Client: What chemical problem does this site pose for a binder?

Consultant: The target, a PadR N-terminal domain-containing transcription regulator, offers a small hydrophobic patch of proline, methionine and isoleucine, bordered by both acidic and basic side chains. A binder has to cover the patch while accommodating the charges around it. All structures and binding changes here are computed, with none measured in the lab.

Client: Here are the sequences.

Target: MTFNTGAALLDAVVLAVVSKEGTYGYKITQDVRSIVEVSESTLYPVLRRLQKDSCLETYDMEFAGRNRRYYKITPNGMIRLDGYRREWKLYRKNIEHVLFGEN

Starting 70-residue minibinder: SEAEVFAKLVTKLYAAVSDPSPASTRRFQRYFYRIRDVFDREPDPEVRLRKALAIIREGAAEHRRARAAQ

How do they meet?

Consultant: The binder's Val10 and Tyr14, on helix 1, and Phe28 and Phe32, on helix 2, together cover the target's Pro75, Met78 and Ile79. The connecting loop hydrogen-bonds to the target's Tyr59 and Lys72. The binder's Arg26, Arg36 and Asp40 form salt bridges with the target's Glu21, Asp82 and Arg86, respectively. Each design mutates the parent, meaning the best binder so far.

Client: Should I expect S18G/F28T to boost binding?

Consultant: No, expect a decline. The binder's Phe28 rests on the target's Ile73, Pro75 and Met78, and the smaller threonine keeps no steady contact. Loop residue Ser18 only grazes the target's Lys72, and glycine loses even that. The pose shifts, and the binder's Tyr14 loses its hydrogen bond to the target's Glu57. Lost hydrophobic cover is a plausible cause, though a floppier loop may contribute.

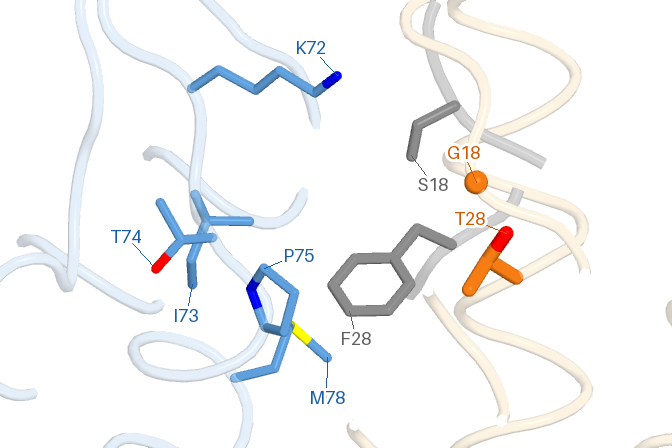
S18G/F28T near the target's Lys72, Ile73, Pro75 and Met78, with old side chains gray, new ones orange and target residues blue. Throughout, dashed lines are the polar contacts of just the one model drawn; the discussion ignores those that don't recur across predictions.

Client: Would T11M/R26K be expected to raise or lower binding?

Consultant: Lower it sharply, most likely, with no reliable pose emerging. The binder's Thr11, on helix 1, just brushes the target's Pro75, while Arg26, on helix 2, pairs with the target's Glu21. Lysine keeps the charge, so the contacts don't readily explain so large a loss.

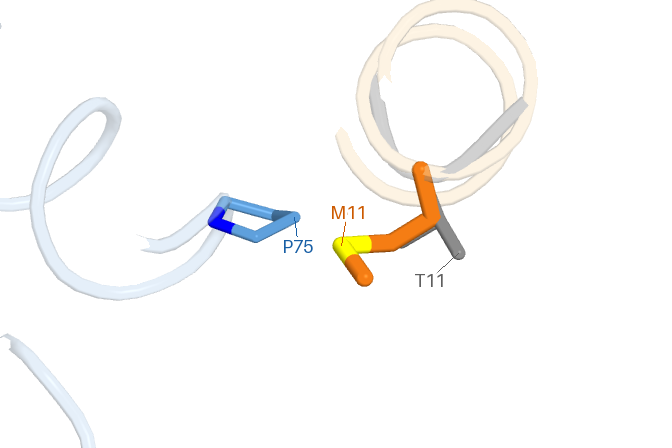
T11M laid onto the parent's pose, beside the target's Pro75.

Client: Sort F28M/Q29T/Y33L into a predicted bin: stronger binder, weaker binder or no change.

Consultant: Much weaker, by prediction, and its placement is uncertain. All three original helix 2 residues touch the target's Met78. The binder's Gln29 also hydrogen-bonds to the target's Ser19, and Tyr33 to the target's Arg85. Removing two rings and both bonding groups may strip away too much at once.

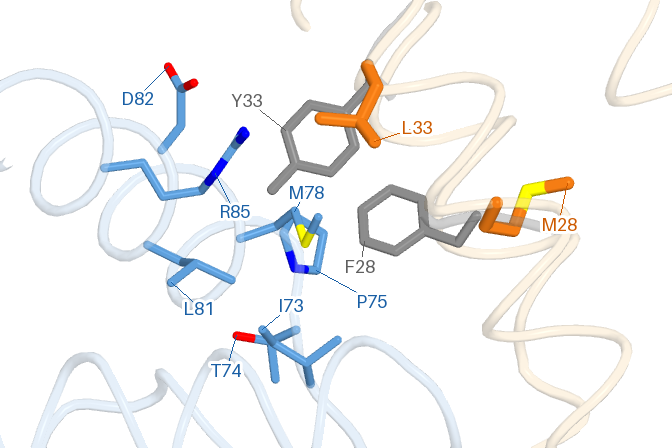
F28M and Y33L laid onto the parent's pose, near the target's Ile73, Pro75, Met78 and Arg85.

Client: Would T25S/Y33E tighten or loosen the modelled grip?

Consultant: Tighten it, the prediction says, so this becomes the parent. The binder's Glu33 trades tyrosine's packing and hydrogen bond for a salt bridge with the target's Arg85, a natural partner for a carboxylate. Ser25, early in helix 2, gives up threonine's contact with the target's Ser19, stays against Glu21 and hydrogen-bonds to the backbone of Gly22. The binder's Gln29 loses its hydrogen bond, while Tyr14 gains contact with the target's Thr74. Either mutation could account for the gain.

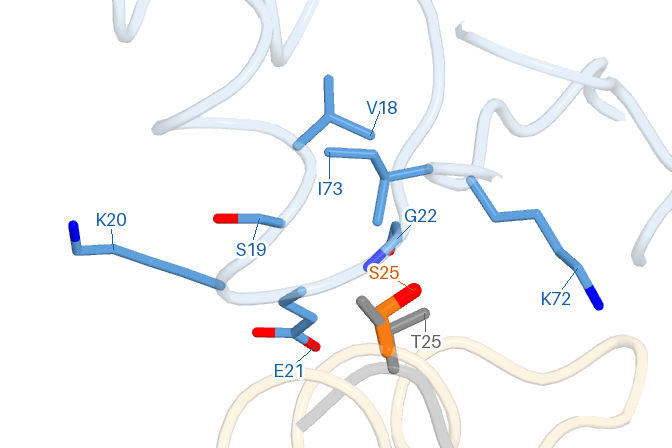
T25S beside the target's Ser19, Glu21 and Gly22.

Client: Would S25L/F32H make the binder better?

Consultant: Probably not; it looks far worse, with no dependable pose. Leucine cannot make the side-chain hydrogen bond that the binder's Ser25 offers the target's Gly22, and may crowd that loop. The binder's Phe32 lies against the target's Met78 and Asp82, and the more polar histidine may cover the methionine poorly.

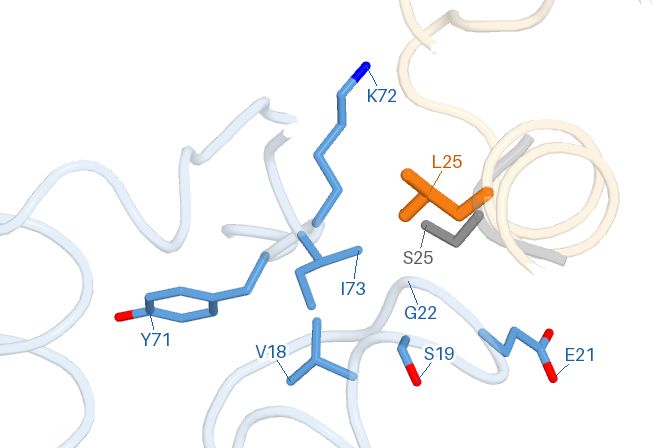
S25L laid onto the parent's pose, near the target's Ser19, Glu21 and Gly22.

Client: True or false: F28M/E33F/D40Q would be expected to favor binding.

Consultant: False; it is predicted to disfavor binding strongly, and the docking is unresolved. The binder gives up the Phe28 ring and the two acids that pair with the target's Arg85 and Arg86. Neutral replacements cannot form those salt bridges, which plausibly adds to any loss of packing.

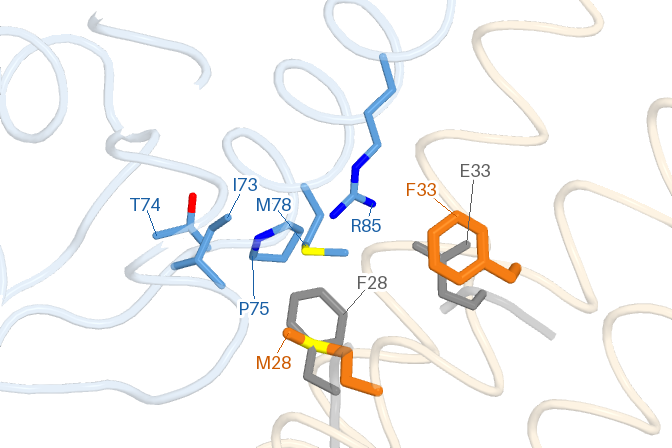
F28M and E33F with the target's Ile73, Pro75, Met78 and Arg85.

Client: Should I expect a boost from F28M/Q29I?

Consultant: No, expect a steep decline, without a trustworthy pose. In the parent, the binder's Phe28 spans the target's Ile73, Thr74, Pro75 and Met78, and Gln29 also touches Met78. Both replacements are hydrophobic, so greasiness alone seems insufficient. Flexible methionine may not stand in for a flat ring, and beta-branched isoleucine may fit this helix position poorly.

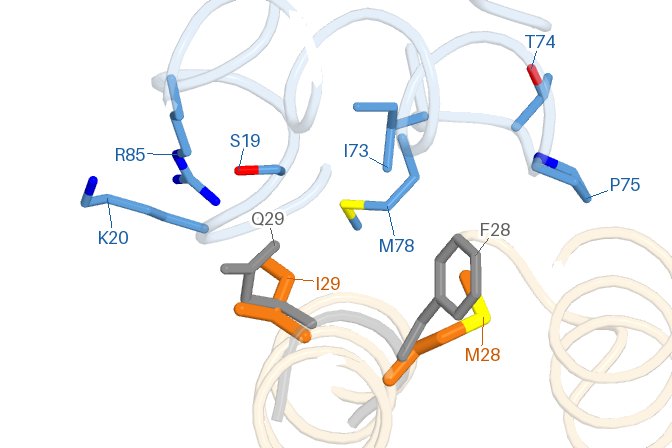
F28M/Q29I laid onto the parent's pose, near the target's Ser19, Lys20, Pro75 and Met78.

Client: Is V10T/F28Y predicted to raise or lower binding?

Consultant: Lower it, most likely. The binder's Val10 nestles against the target's Pro75 and Ile79, which threonine hardly reaches. Tyr28 keeps the target's Pro75 and Met78 but loses Ile73 and Thr74. Each mutation brings a hydroxyl to a largely nonpolar surface, which probably costs more than the binder's Phe32 recovers by touching Ile79.

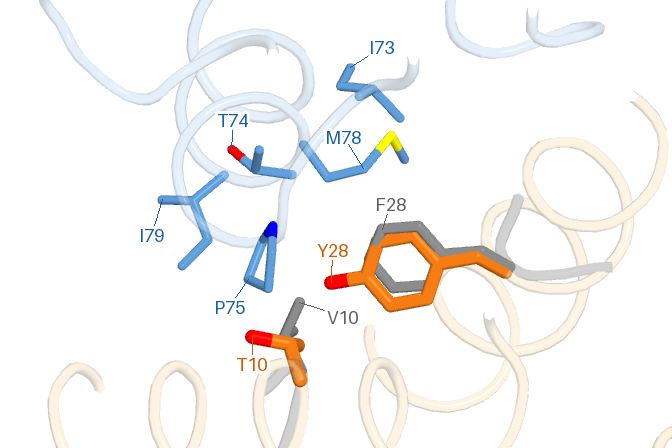
V10T/F28Y beside the target's Ile73, Thr74, Pro75, Met78 and Ile79.

Client: Where do the predictions put E2D/F6L/Q29H: stronger, weaker or unchanged?

Consultant: Stronger, as modelled, and it becomes the parent. On helix 1, the binder's Phe6 only skims the target's Asp82, whereas Leu6 settles on Ile79, a better chemical match. His29 leaves glutamine's contact with the target's Met78 to lie against Ser19 and Lys20. Binder position 2 has no steady contact either way. The binder's Ser18 also gains a hydrogen bond to the target's Lys72, though Phe28 slips off Pro75. Leu6 and His29 are the likelier contributors, but neither appears alone.

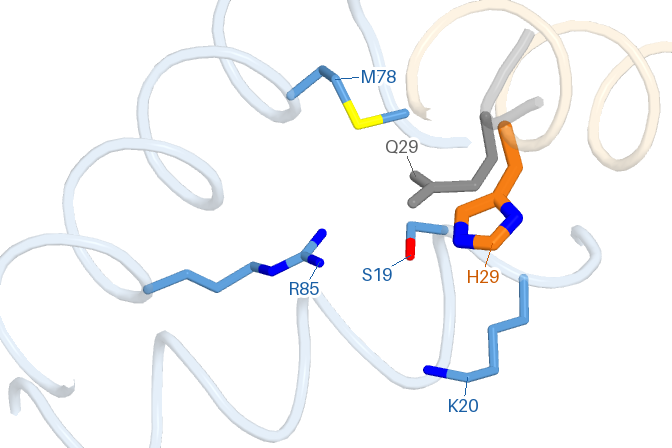
Q29H with the target's Ser19, Lys20 and Met78.

Client: Does L6F/F28L/R36V tighten or loosen the predicted hold?

Consultant: Loosen it, in all likelihood. The binder's Phe6 exchanges the target's Ile79 for Asp82, and Leu28 keeps only Met78, losing Ile73 and Thr74. Val36 removes a positive charge close to the target's Arg86, but also sacrifices the salt bridge to Asp82. Any relief from repulsion apparently falls short of the combined losses.

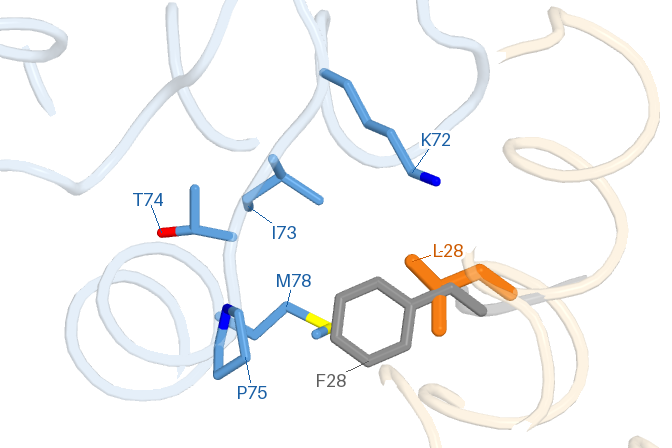
F28L near the target's Ile73, Thr74 and Met78.

Client: Would H29E/F32I improve the binder?

Consultant: Probably not; it looks much worse, and no convincing pose forms. Glutamate at binder position 29 might seem suited to the target's Lys20, but the target's acidic Glu21 is nearby too. Isoleucine may also lack the reach of the binder's Phe32 across the target's Met78 and Asp82.

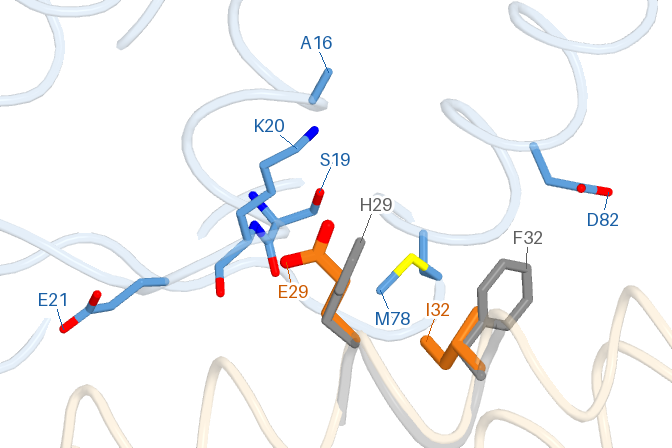
H29E/F32I laid onto the parent's pose, near the target's Ser19, Lys20, Glu21, Met78 and Asp82.

Client: True or false: L6F/F28L/F32Y is expected to help binding.

Consultant: False; a large loss is predicted. The binder's Phe6 again leaves the target's Ile79, and Leu28 holds only Met78. Tyr32 stays on the target's Met78 and hydrogen-bonds to its backbone, but loses Asp82. The binder's Ser21 also loses its backbone bond to the target's Tyr59. The new hydrogen bond seems a poor exchange for that much contact.

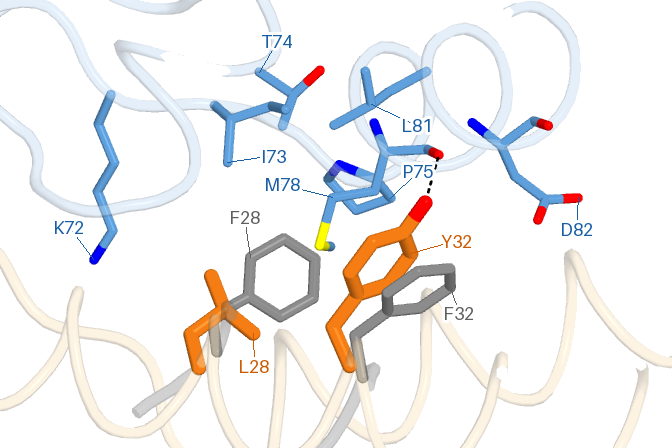
F28L/F32Y with the target's Ile73, Thr74, Met78 and Asp82.

Client: Should I expect L6M/P20I to strengthen binding?

Consultant: No, expect a large decline. The binder's Met6 loses leucine's hold on the target's Ile79. In the loop, Pro20 rests on the target's Tyr59, whereas Ile20 makes a backbone hydrogen bond to it. The binder's Ser18 and Ser21 lose their bonds to the target's Lys72 and Tyr59, suggesting that proline's rigidity helps align the loop.

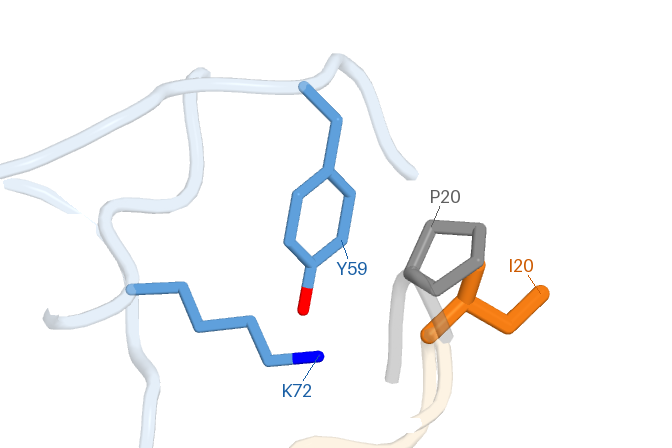
P20I beside the target's Tyr59 and Lys72.

Client: Would F28L/F32Y be predicted to raise or lower binding?

Consultant: Lower it greatly, most likely, and the pose is unreliable. This alters both binder rings that lie on the target's Met78, one becoming smaller and the other more polar. The binder keeps Leu6 here, so the pair appears damaging even without L6F.

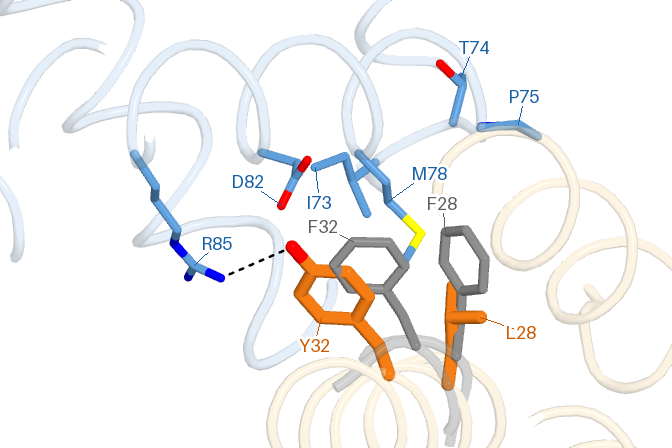
F28L/F32Y near the target's Ile73, Thr74, Met78 and Asp82.

Client: Which predicted bin takes F32Y/R36V: stronger, weaker or no change?

Consultant: Far weaker, by prediction. The binder's Tyr32 touches only the target's Met78, and Val36 has no lasting contact, so both positions let go of the target's Asp82. The binder's Leu6 and Val10 also come off the target's Ile79, suggesting that the disturbance spreads to helix 1.

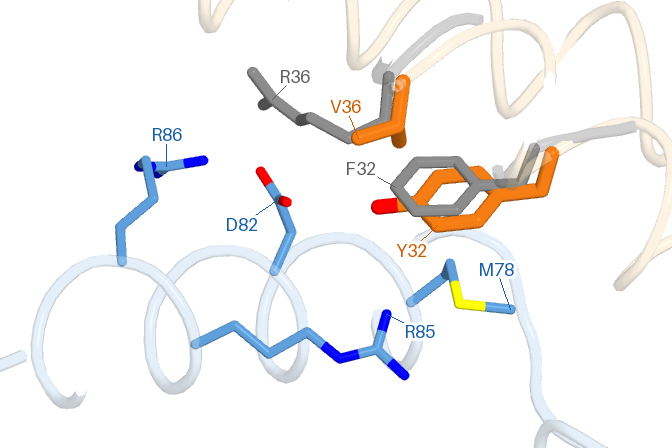
F32Y/R36V with the target's Met78, Asp82, Arg85 and Arg86.

Client: Would A3E/F32Y/R36V tighten or loosen the computed grip?

Consultant: Loosen it greatly, the prediction says. The binder's Ala3, on helix 1, has no steady contact, while Glu3 forms a salt bridge with the target's Arg86. Tyr32 now touches the target's Met78 and hydrogen-bonds to Asp82. Yet Val36 still holds nothing, and the binder's Leu6 again leaves the target's Ile79. The added salt bridge does not rescue F32Y/R36V.

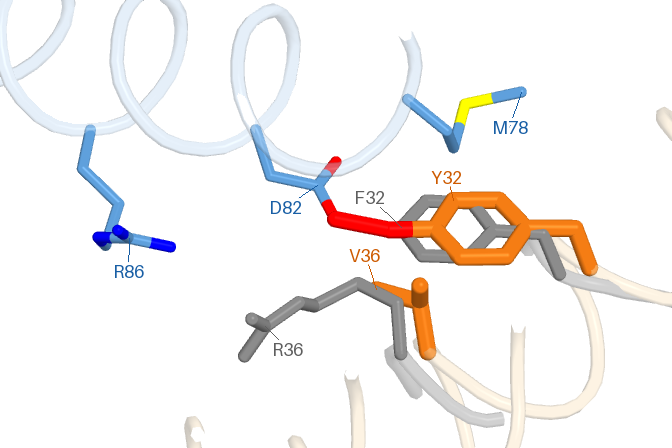
F32Y/R36V beside the target's Met78, Asp82 and Arg86.

Client: Would A7V/H29D make a better binder?

Consultant: Probably not; it looks far worse, with no credible placement. The binder's Ala7, on helix 1, lightly touches the target's Ile79, and valine may crowd it. Aspartate replaces the His29 ring, which lies against the target's Ser19 and Lys20, with a short acid that suits helices poorly. Either could be responsible.

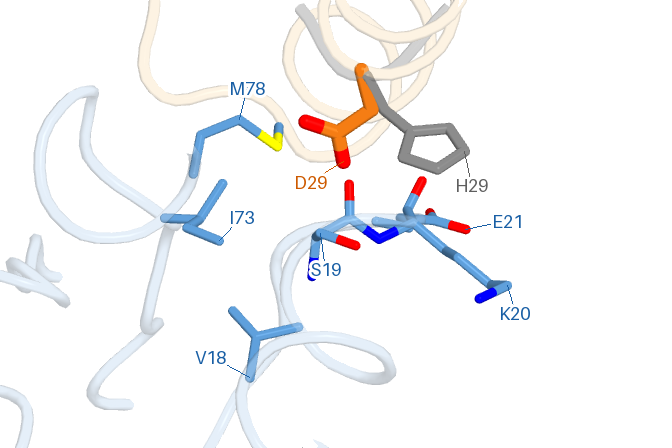
H29D laid onto the parent's pose, near the target's Ser19, Lys20 and Glu21.

Client: Which design comes out best overall?

Consultant: The one carrying E2D/F6L/T25S/Q29H/Y33E, which has a confidently modelled interface and is predicted to bind far better than the start.

Its sequence: SDAEVLAKLVTKLYAAVSDPSPASSRRFHRYFERIRDVFDREPDPEVRLRKALAIIREGAAEHRRARAAQ

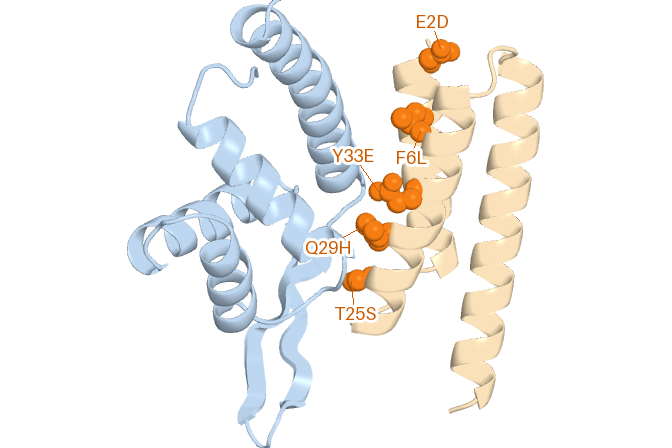
The final complex, with the target pale blue, the binder pale orange and side chains that differ from the start as orange spheres.

Client: So what does this target want from a binder?

Consultant: The predictions favor close nonpolar cover of the target's Pro75, Met78 and Ile79, supplied by the binder's Leu6, Val10, Tyr14, Phe28 and Phe32. Every design replacing either phenylalanine fares worse, although always alongside other mutations.

At the rim they favor matched charges, with the binder's Arg26, Glu33, Arg36 and Asp40 facing the target's Glu21, Arg85, Asp82 and Arg86, respectively. They also favor a small serine at binder position 25, histidine at 29, and a loop with Ser18 and Pro20 held against the target's Lys72 and Tyr59.

They disfavor designs that shrink the two phenylalanines, add hydroxyls over the hydrophobic patch, put acids or beta-branched residues at binder position 29, or trade existing packing and salt bridges for a new polar contact.